# Changing a nanobody's interface with a Nitrospira cupredoxin-like protein

The starting design is a 112-residue nanobody (VHH), modeled against the strands and loops of an EfeO-type cupredoxin-like domain-containing protein from Nitrospira. All structures and binding outcomes here are computed, and none has been checked by experiment.

Target sequence: MRFPAAHRAIRSAGLCIGAGLLAACAAVSPGTDSVPTHHIQIQNGVTPQRLDVHVGDEIRWHNLRSEPVKISLLSHLSGSGVSCQTGFSSFGSLDDTATIPPNGYVSLCFSQAGSIQYNVWLNLDDPLRSMTPTARIVVSTRPT

Starting nanobody: EVQLVESGGGLVQAGGSLRLSCVASGITVSTATLAWYRQPPGNERDWVATIAKGESAYADSVKGRFTVSRDNAKNTLYLQMNSLEPEDTATYYCWDFYRNIWGQGTLVTVSS

This is the structural model for those sequences.
Amino acid sequence: MRFPAAHRAIRSAGLCIGAGLLAACAAVSPGTDSVPTHHIQIQNGVTPQRLDVHVGDEIRWHNLRSEPVKISLLSHLSGSGVSCQTGFSSFGSLDDTATIPPNGYVSLCFSQAGSIQYNVWLNLDDPLRSMTPTARIVVSTRPT
Amino acid sequence: EVQLVESGGGLVQAGGSLRLSCVASGITVSTATLAWYRQPPGNERDWVATIAKGESAYADSVKGRFTVSRDNAKNTLYLQMNSLEPEDTATYYCWDFYRNIWGQGTLVTVSS
């Protein structure tokens, strides 16, 4: 998309020169049509446990712990249901689990409305005792 | 090649019992961390039970009714389900925690 250069030549004096150059300038909107990013924090649990988003929004899970954590979605992901991902793939194939490194994140963008539940394991060495309560993402269609 | 294959599902009356099997290949069941999940019709998967290192943990909804066990000679994980209720109707899946490998599932239908 081209950035519209304002023609409003401000006349003047042309001389907006330089310096302020650039300030010149004006305005225009640097239109970006980006979608919102929603953040989920993982530390002693998952916060928020319920997140409401719209189709196409980005969801990022941030591991605030000093150890890796594992997330497992309780629905199978399909390529047609996901429009972006970081950390949810193996060799180019979409995977419904991810390991999140310490102080790192993984992300998804869902392209279909629905409800996605998931669990997180806070300690990969103790899977019996480190599973978080089931959390949920509710994806709705975007109002136009 | 690593595989998990569930079997033993079927139709059973409420109050009945059923034993599911998960046969592993390429994984040693006695040392693996394995879980059972279930997916009720039209719903998402729910965790049922996990076994690791001679310990097991269960979802509250199945405690006292379901038991996991292993047969190391057959490299098989079992889920013994007793006192079955219509709400236990689901496709049951075996899952390897560290390898992230699922079986194809076996359907259990509990009728009233």

Residues are numbered sequentially along each chain, not by an antibody scheme. In the binder's CDR3, Trp95 and Phe97 rest against target Lys70 and Trp121, while Tyr98 and Asn100 supply hydrogen bonds. Binder Thr33, in CDR1, meets target Pro127, and CDR2 gathers around target Leu128, with its Glu55 paired to target Arg129. The framework also takes part, through Tyr37, Glu44, Arg45 and Trp47.

Every change is in the binder. Each variant is compared with its parent, the best design up to that point.

1. When Glu55→Asp/Phe97→Ile is introduced into the starting design, predicted binding declines sharply. The variant has no reliable placement on the target, so only the old contacts offer clues. The shorter Asp may struggle to reach target Arg129, and Ile lacks the flat ring that lies against target Lys70, Trp121 and Pro127.

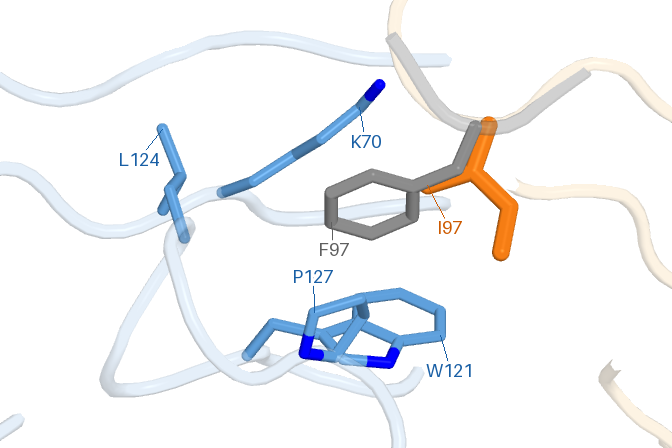
Phe97→Ile overlaid on the parent's pose, with the old side chain gray, the new one orange, and target Lys70, Trp121, Leu124 and Pro127 blue. The close-ups each come from a single predicted structure, whose polar contacts are dashed; the description keeps to bonds found in a majority of the models.

2. Thr33→Leu/Ala57→Tyr/Trp95→Met: a much worse predicted binder, with no dependable bound structure. A flexible Met may cover target Lys70 and Trp121 less well than the broad Trp ring. The other two changes add bulk near target Pro127 and Leu128, and any of the three could be responsible.

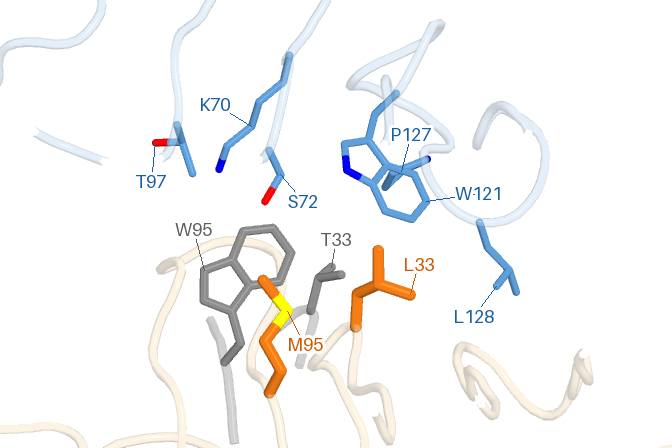
Trp95→Met and Thr33→Leu near target Lys70, Trp121, Pro127 and Leu128.

3. Following Thr50→Tyr/Ser56→Lys/Tyr98→Phe, modeled binding is greatly reduced, and the nanobody's position becomes uncertain. Binder Tyr98 hydrogen-bonds to the backbone of target Leu124 in the parent, and Phe lacks its hydroxyl. A large ring at position 50 might also crowd target Leu128, which the small Thr already touches.

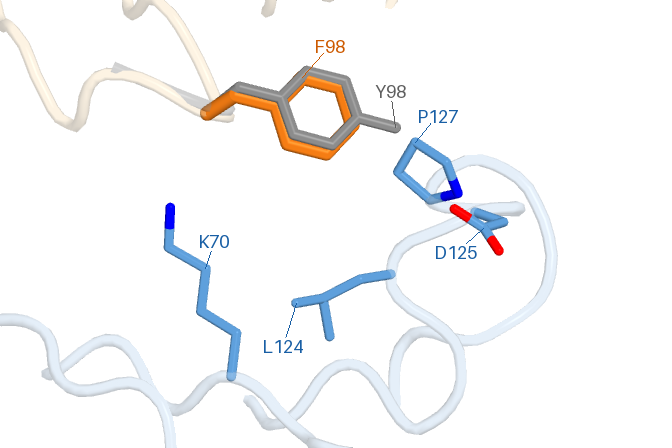
Tyr98→Phe overlaid on the parent's pose, beside target Lys70, Leu124, Asp125 and Pro127.

4. The effect of Ala57→Pro/Phe97→Trp on predicted binding is strongly detrimental, and no clear complex emerges. Binder Ala57 only grazes target Leu128, but proline restricts the backbone and could distort CDR2. Trp enlarges the ring facing target Trp121. Because the changes come together, this result cannot judge either alone.

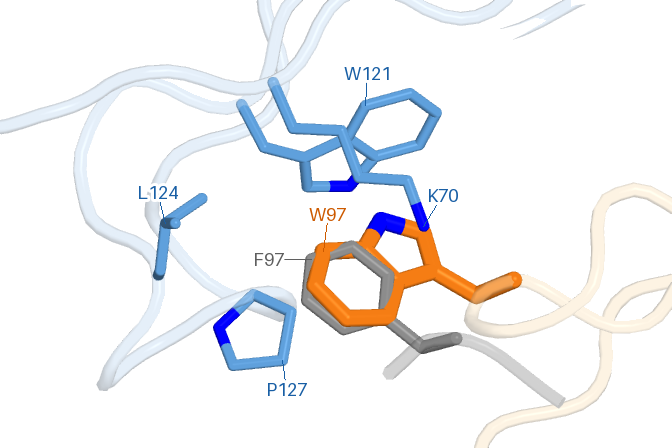
Phe97→Trp among target Lys70, Trp121, Leu124 and Pro127.

5. When Phe97→Val/Tyr98→Trp enters the parent, computed binding falls steeply, leaving no trustworthy pose. Val is probably too short to span target Lys70, Trp121 and Pro127 as Phe does. Trp at position 98 remains aromatic but lacks the hydroxyl available to the backbone of target Leu124.

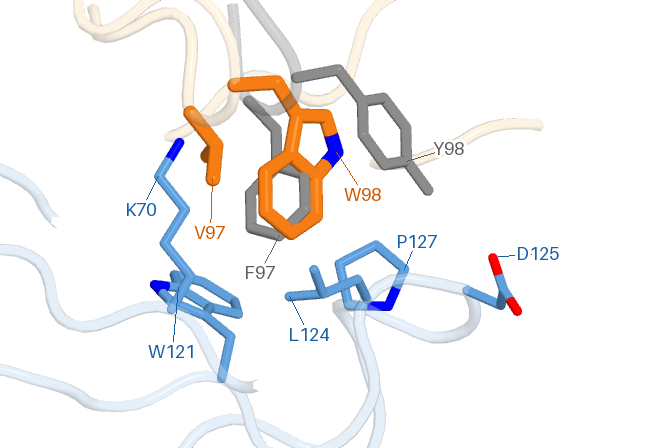
Phe97→Val and Tyr98→Trp with target Lys70, Trp121, Leu124 and Pro127.

6. Phe97→Gly/Tyr98→Asn: a far weaker binder in the prediction, with its placement unresolved. Two neighboring CDR3 rings disappear at once. Gly offers target Trp121 and Pro127 no side chain and may loosen the loop, while Asn may not reach the backbone of target Leu124.

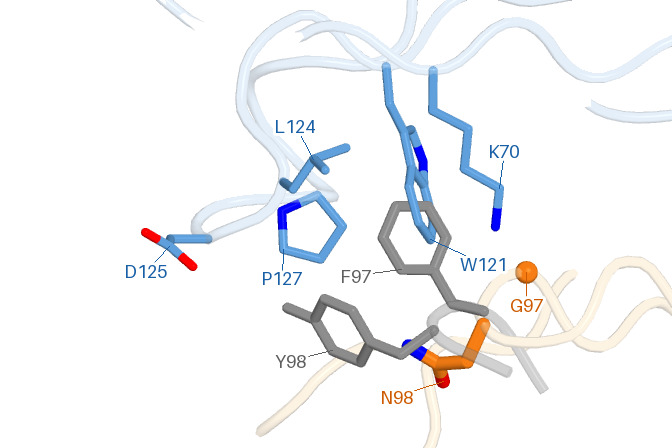
Phe97→Gly and Tyr98→Asn with target Lys70, Trp121, Leu124 and Pro127.

7. Following Phe97→Tyr, predicted binding is enhanced. Tyr keeps the backbone hydrogen bond to target Lys70 and the packing against target Lys70, Trp121 and Pro127, and adds a hydrogen bond to the backbone of target Leu124. Reaching this loop residue plausibly helps, although the framework shifts too. Binder Tyr37 gains a hydrogen bond to target Asn119, binder Trp102 meets target Leu74, and binder Glu44 trades contacts with target Ser75 and Ile116 for a salt bridge to Arg136. This variant becomes the parent.

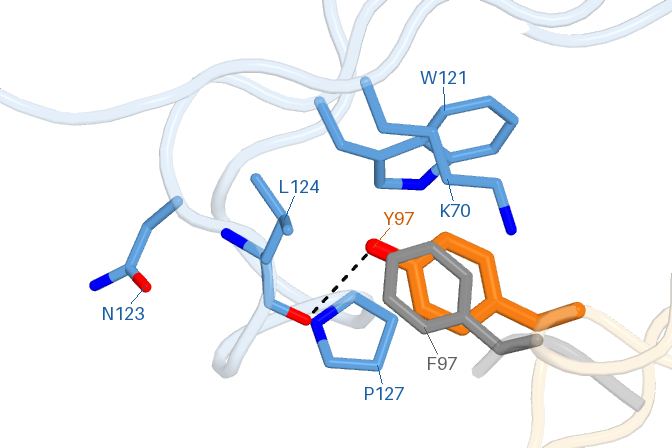
Phe97→Tyr among target Lys70, Trp121, Asn123, Leu124 and Pro127.

8. The effect of Ala52→Pro/Tyr97→Ile on modeled binding is severely detrimental, and the complex is poorly defined. Ile has neither the ring that lies against target Trp121 nor a hydroxyl for the backbone of target Leu124. Proline may separately disturb CDR2 near target Leu128.

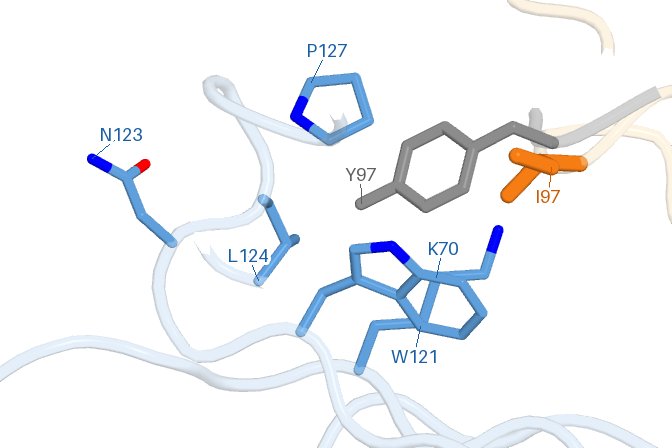
Tyr97→Ile overlaid on the parent's pose, among target Lys70, Trp121, Leu124 and Pro127.

9. When Ala57→Arg/Tyr97→Trp is introduced, predicted binding improves. Trp gives up the hydrogen bond to target Leu124 but packs against that residue instead, keeping the position's other contacts. Arg touches target Leu128, as Ala does in the parent, and brings a positive charge close to target Arg129. The wider ring may outweigh that repulsion, though neither change is tested alone. Both carry forward.

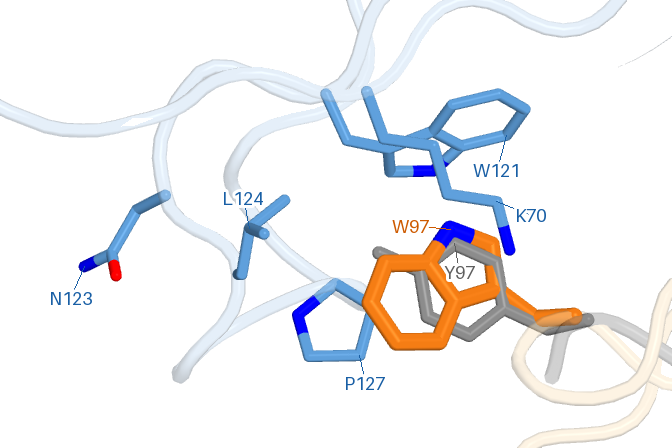
Tyr97→Trp among target Lys70, Trp121, Asn123, Leu124 and Pro127.

10. Glu55→Tyr/Ser56→Leu/Trp95→Met: a much poorer binder by computation, with no convincing bound arrangement. Neutral Tyr cannot keep the salt bridge to target Arg129, and Met removes a ring that now rests on target Ser72 and Trp121. These losses seem likelier causes than replacing binder Ser56, which hardly reaches the target.

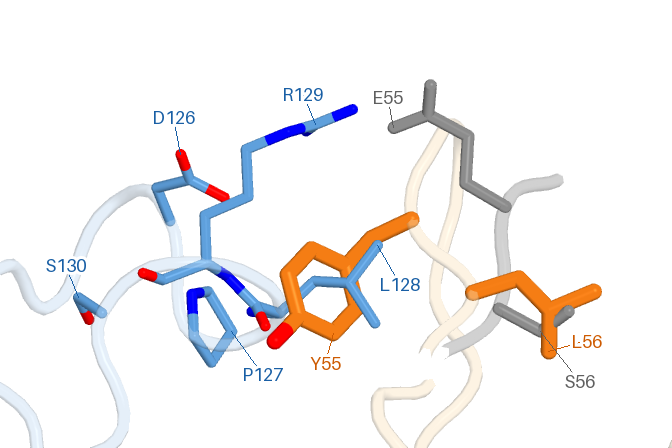
Glu55→Tyr and Ser56→Leu overlaid on the parent's pose, along the target loop from Asp126 to Ser130.

11. Following Thr33→Ala/Ile51→Phe/Ala52→Trp, binding is predicted to strengthen. Binder Ala52 only brushes target Leu128 in the parent, whereas Trp spreads across target Asp126, Pro127 and Leu128. Binder position 33 still meets target Pro127, and position 51 remains marginal. The extra coverage of the loop is the most visible explanation, but the gain belongs to the three changes together, and all enter the parent.

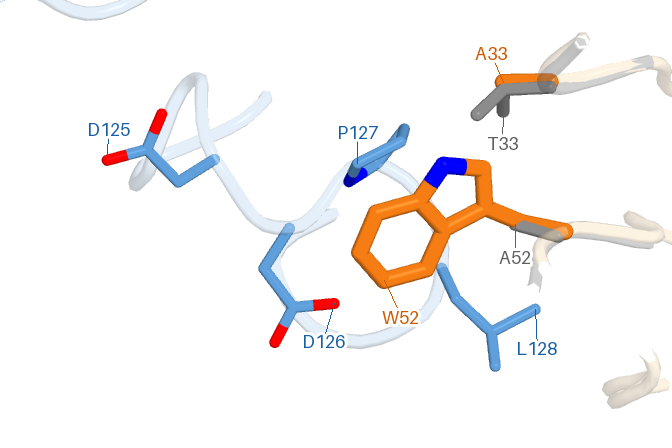
Ala52→Trp and Thr33→Ala beside target Asp125, Asp126, Pro127 and Leu128.

12. The expected effect of Arg57→Tyr/Tyr98→Met on binding is highly unfavorable, and the variant cannot be placed reliably. Binder Arg57 lies along target Leu128 and Arg129, a fit that a rigid ring may not reproduce. Binder Tyr98 now only skims target Lys70, so its contacts say little about the loss.

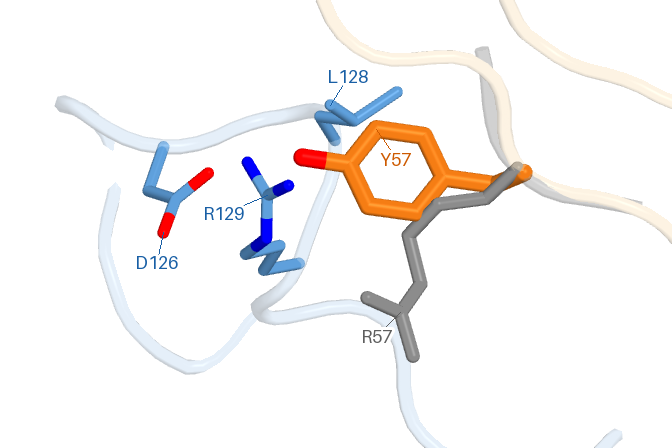
Arg57→Tyr overlaid on the parent's pose, near target Asp126, Leu128 and Arg129.

13. When Glu55→Lys/Ser56→Arg/Asn100→Asp is made in the parent, computed binding drops sharply. Here the new contacts can be read. Binder Lys55 still touches target Leu128 but loses the salt bridge to Arg129, while binder Arg56 adds positive charge with almost no contact. Binder Asp100 hydrogen-bonds to target Thr97 instead of Asp95, and the bond between binder Tyr37 and target Asn119 disappears. Poorly matched charges at both sites are a plausible cause.

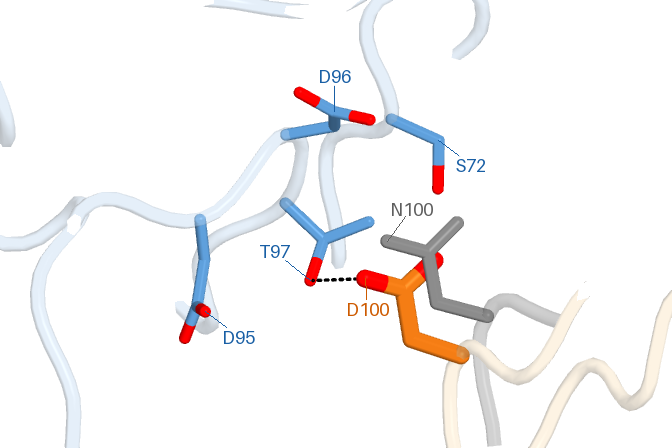
Asn100→Asp near target Ser72, Asp95, Asp96 and Thr97.

14. Trp52→Arg: a far worse predicted binder. Arg keeps contact with target Pro127 but loses Asp126 and Leu128, and it forms no salt bridge with the nearby acid. This single change isolates position 52 and suggests that a broad ring suits the target loop better than a flexible, charged chain.

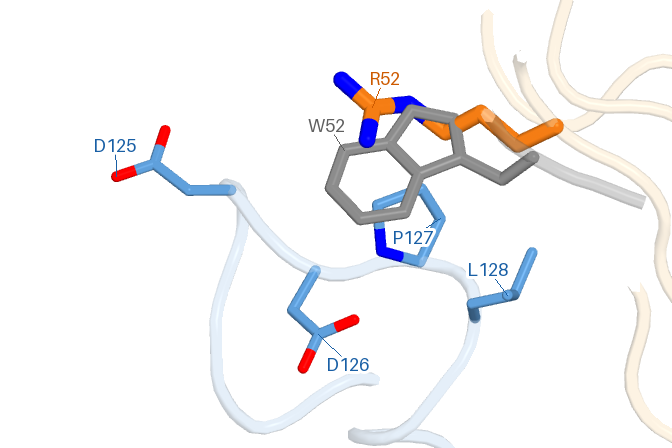
Trp52→Arg beside target Asp125, Asp126, Pro127 and Leu128.

15. Following Ala33→Gly/Tyr98→Gln, modeled binding is much reduced, and no credible pose remains. Gly removes the methyl group facing target Pro127. Binder Tyr98 has little direct contact to lose, so any cost there might come through the shape of CDR3, which the contacts cannot confirm.

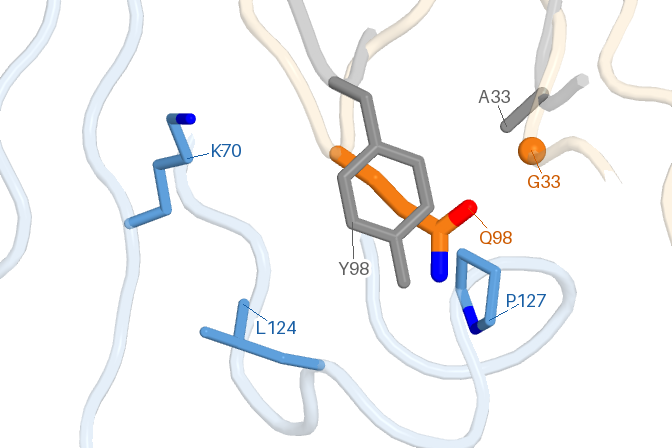
Tyr98→Gln and Ala33→Gly with target Lys70, Leu124 and Pro127.

16. The effect of Glu55→Tyr/Ser56→Tyr on predicted binding is strongly negative. Binder Tyr55 stays against target Leu128, and the ring at position 56 scarcely touches it. The evident loss is the salt bridge to target Arg129, which suggests that added bulk here does not replace a matched charge.

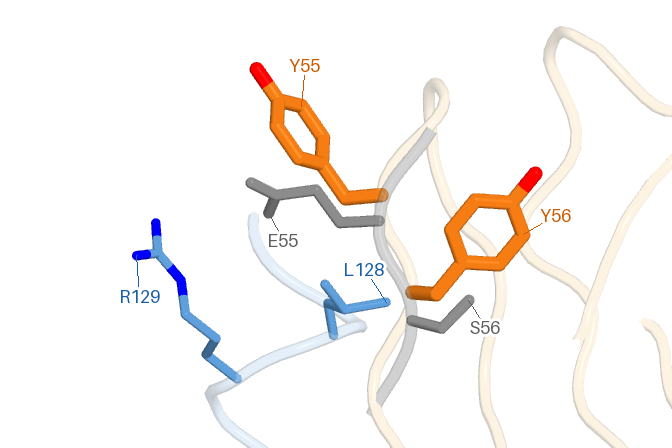
Glu55→Tyr and Ser56→Tyr beside target Leu128 and Arg129.

17. When Arg57→His/Trp97→Tyr is introduced, binding is predicted to decline greatly. His gains a hydrogen bond to the backbone of target Leu128 and removes the like-charge pairing with target Arg129, but also loses the packing against it. Tyr gives up contact with target Leu124 without recovering the hydrogen bond seen in variant 7. The same side chain can therefore make different contacts in different backgrounds.

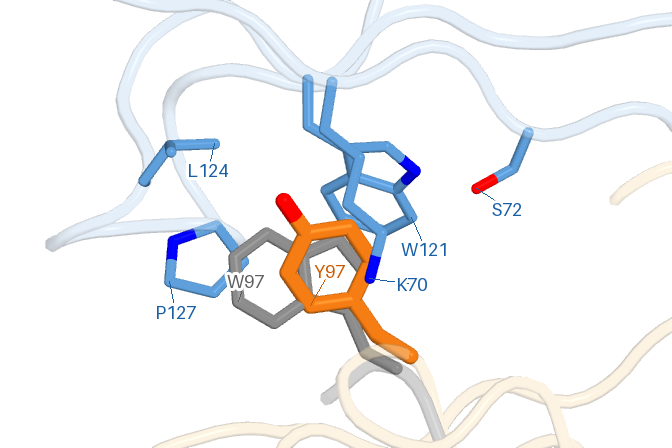
Trp97→Tyr among target Lys70, Ser72, Trp121, Leu124 and Pro127.

The best design overall is variant 11, which differs from the start by Thr33→Ala/Ile51→Phe/Ala52→Trp/Ala57→Arg/Phe97→Trp. It is predicted to bind far better than the starting nanobody, and its interface is modeled with confidence.

Final nanobody: EVQLVESGGGLVQAGGSLRLSCVASGITVSTAALAWYRQPPGNERDWVATFWKGESRYADSVKGRFTVSRDNAKNTLYLQMNSLEPEDTATYYCWDWYRNIWGQGTLVTVSS

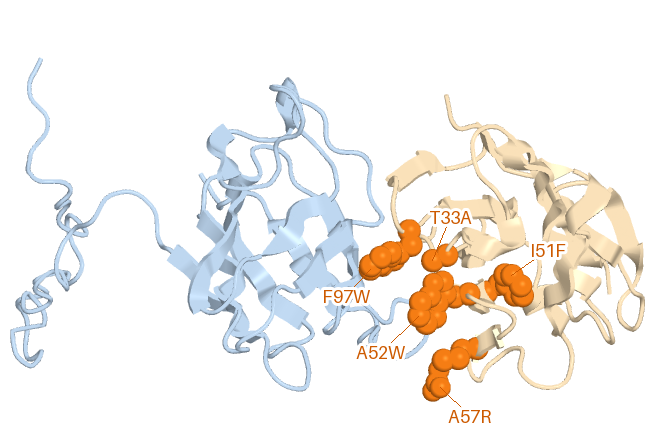
The whole final complex, with the target pale blue, the binder pale orange, and side chains that differ from the start as orange spheres.

The predictions favor a binder that covers the target loop from Leu124 to Arg129 and the adjoining strand surface at Lys70 and Trp121. At binder position 97 they favor an aromatic side chain that reaches target Leu124, whether by a Tyr hydrogen bond or by Trp packing. At position 52 they favor Trp lying across the loop, accompanied here by Ala33 and Phe51. At position 55 they favor Glu paired with target Arg129. Binder Arg57 is accommodated despite its charge, though its own contribution is unresolved.

The favored design also keeps binder Trp95 against target Trp121, Thr50 against target Leu128 and Asn100 bonded to target Asp95. In its framework, Tyr37 and Trp102 meet target Leu74, and Trp47 meets target Met131.

The predictions disfavor Arg at binder position 52. They also disfavor variants that put a nonaromatic residue at 97, place proline at 52 or 57, or replace Glu55, Trp95 or Tyr98, although these cautions all rest on changes made in combination.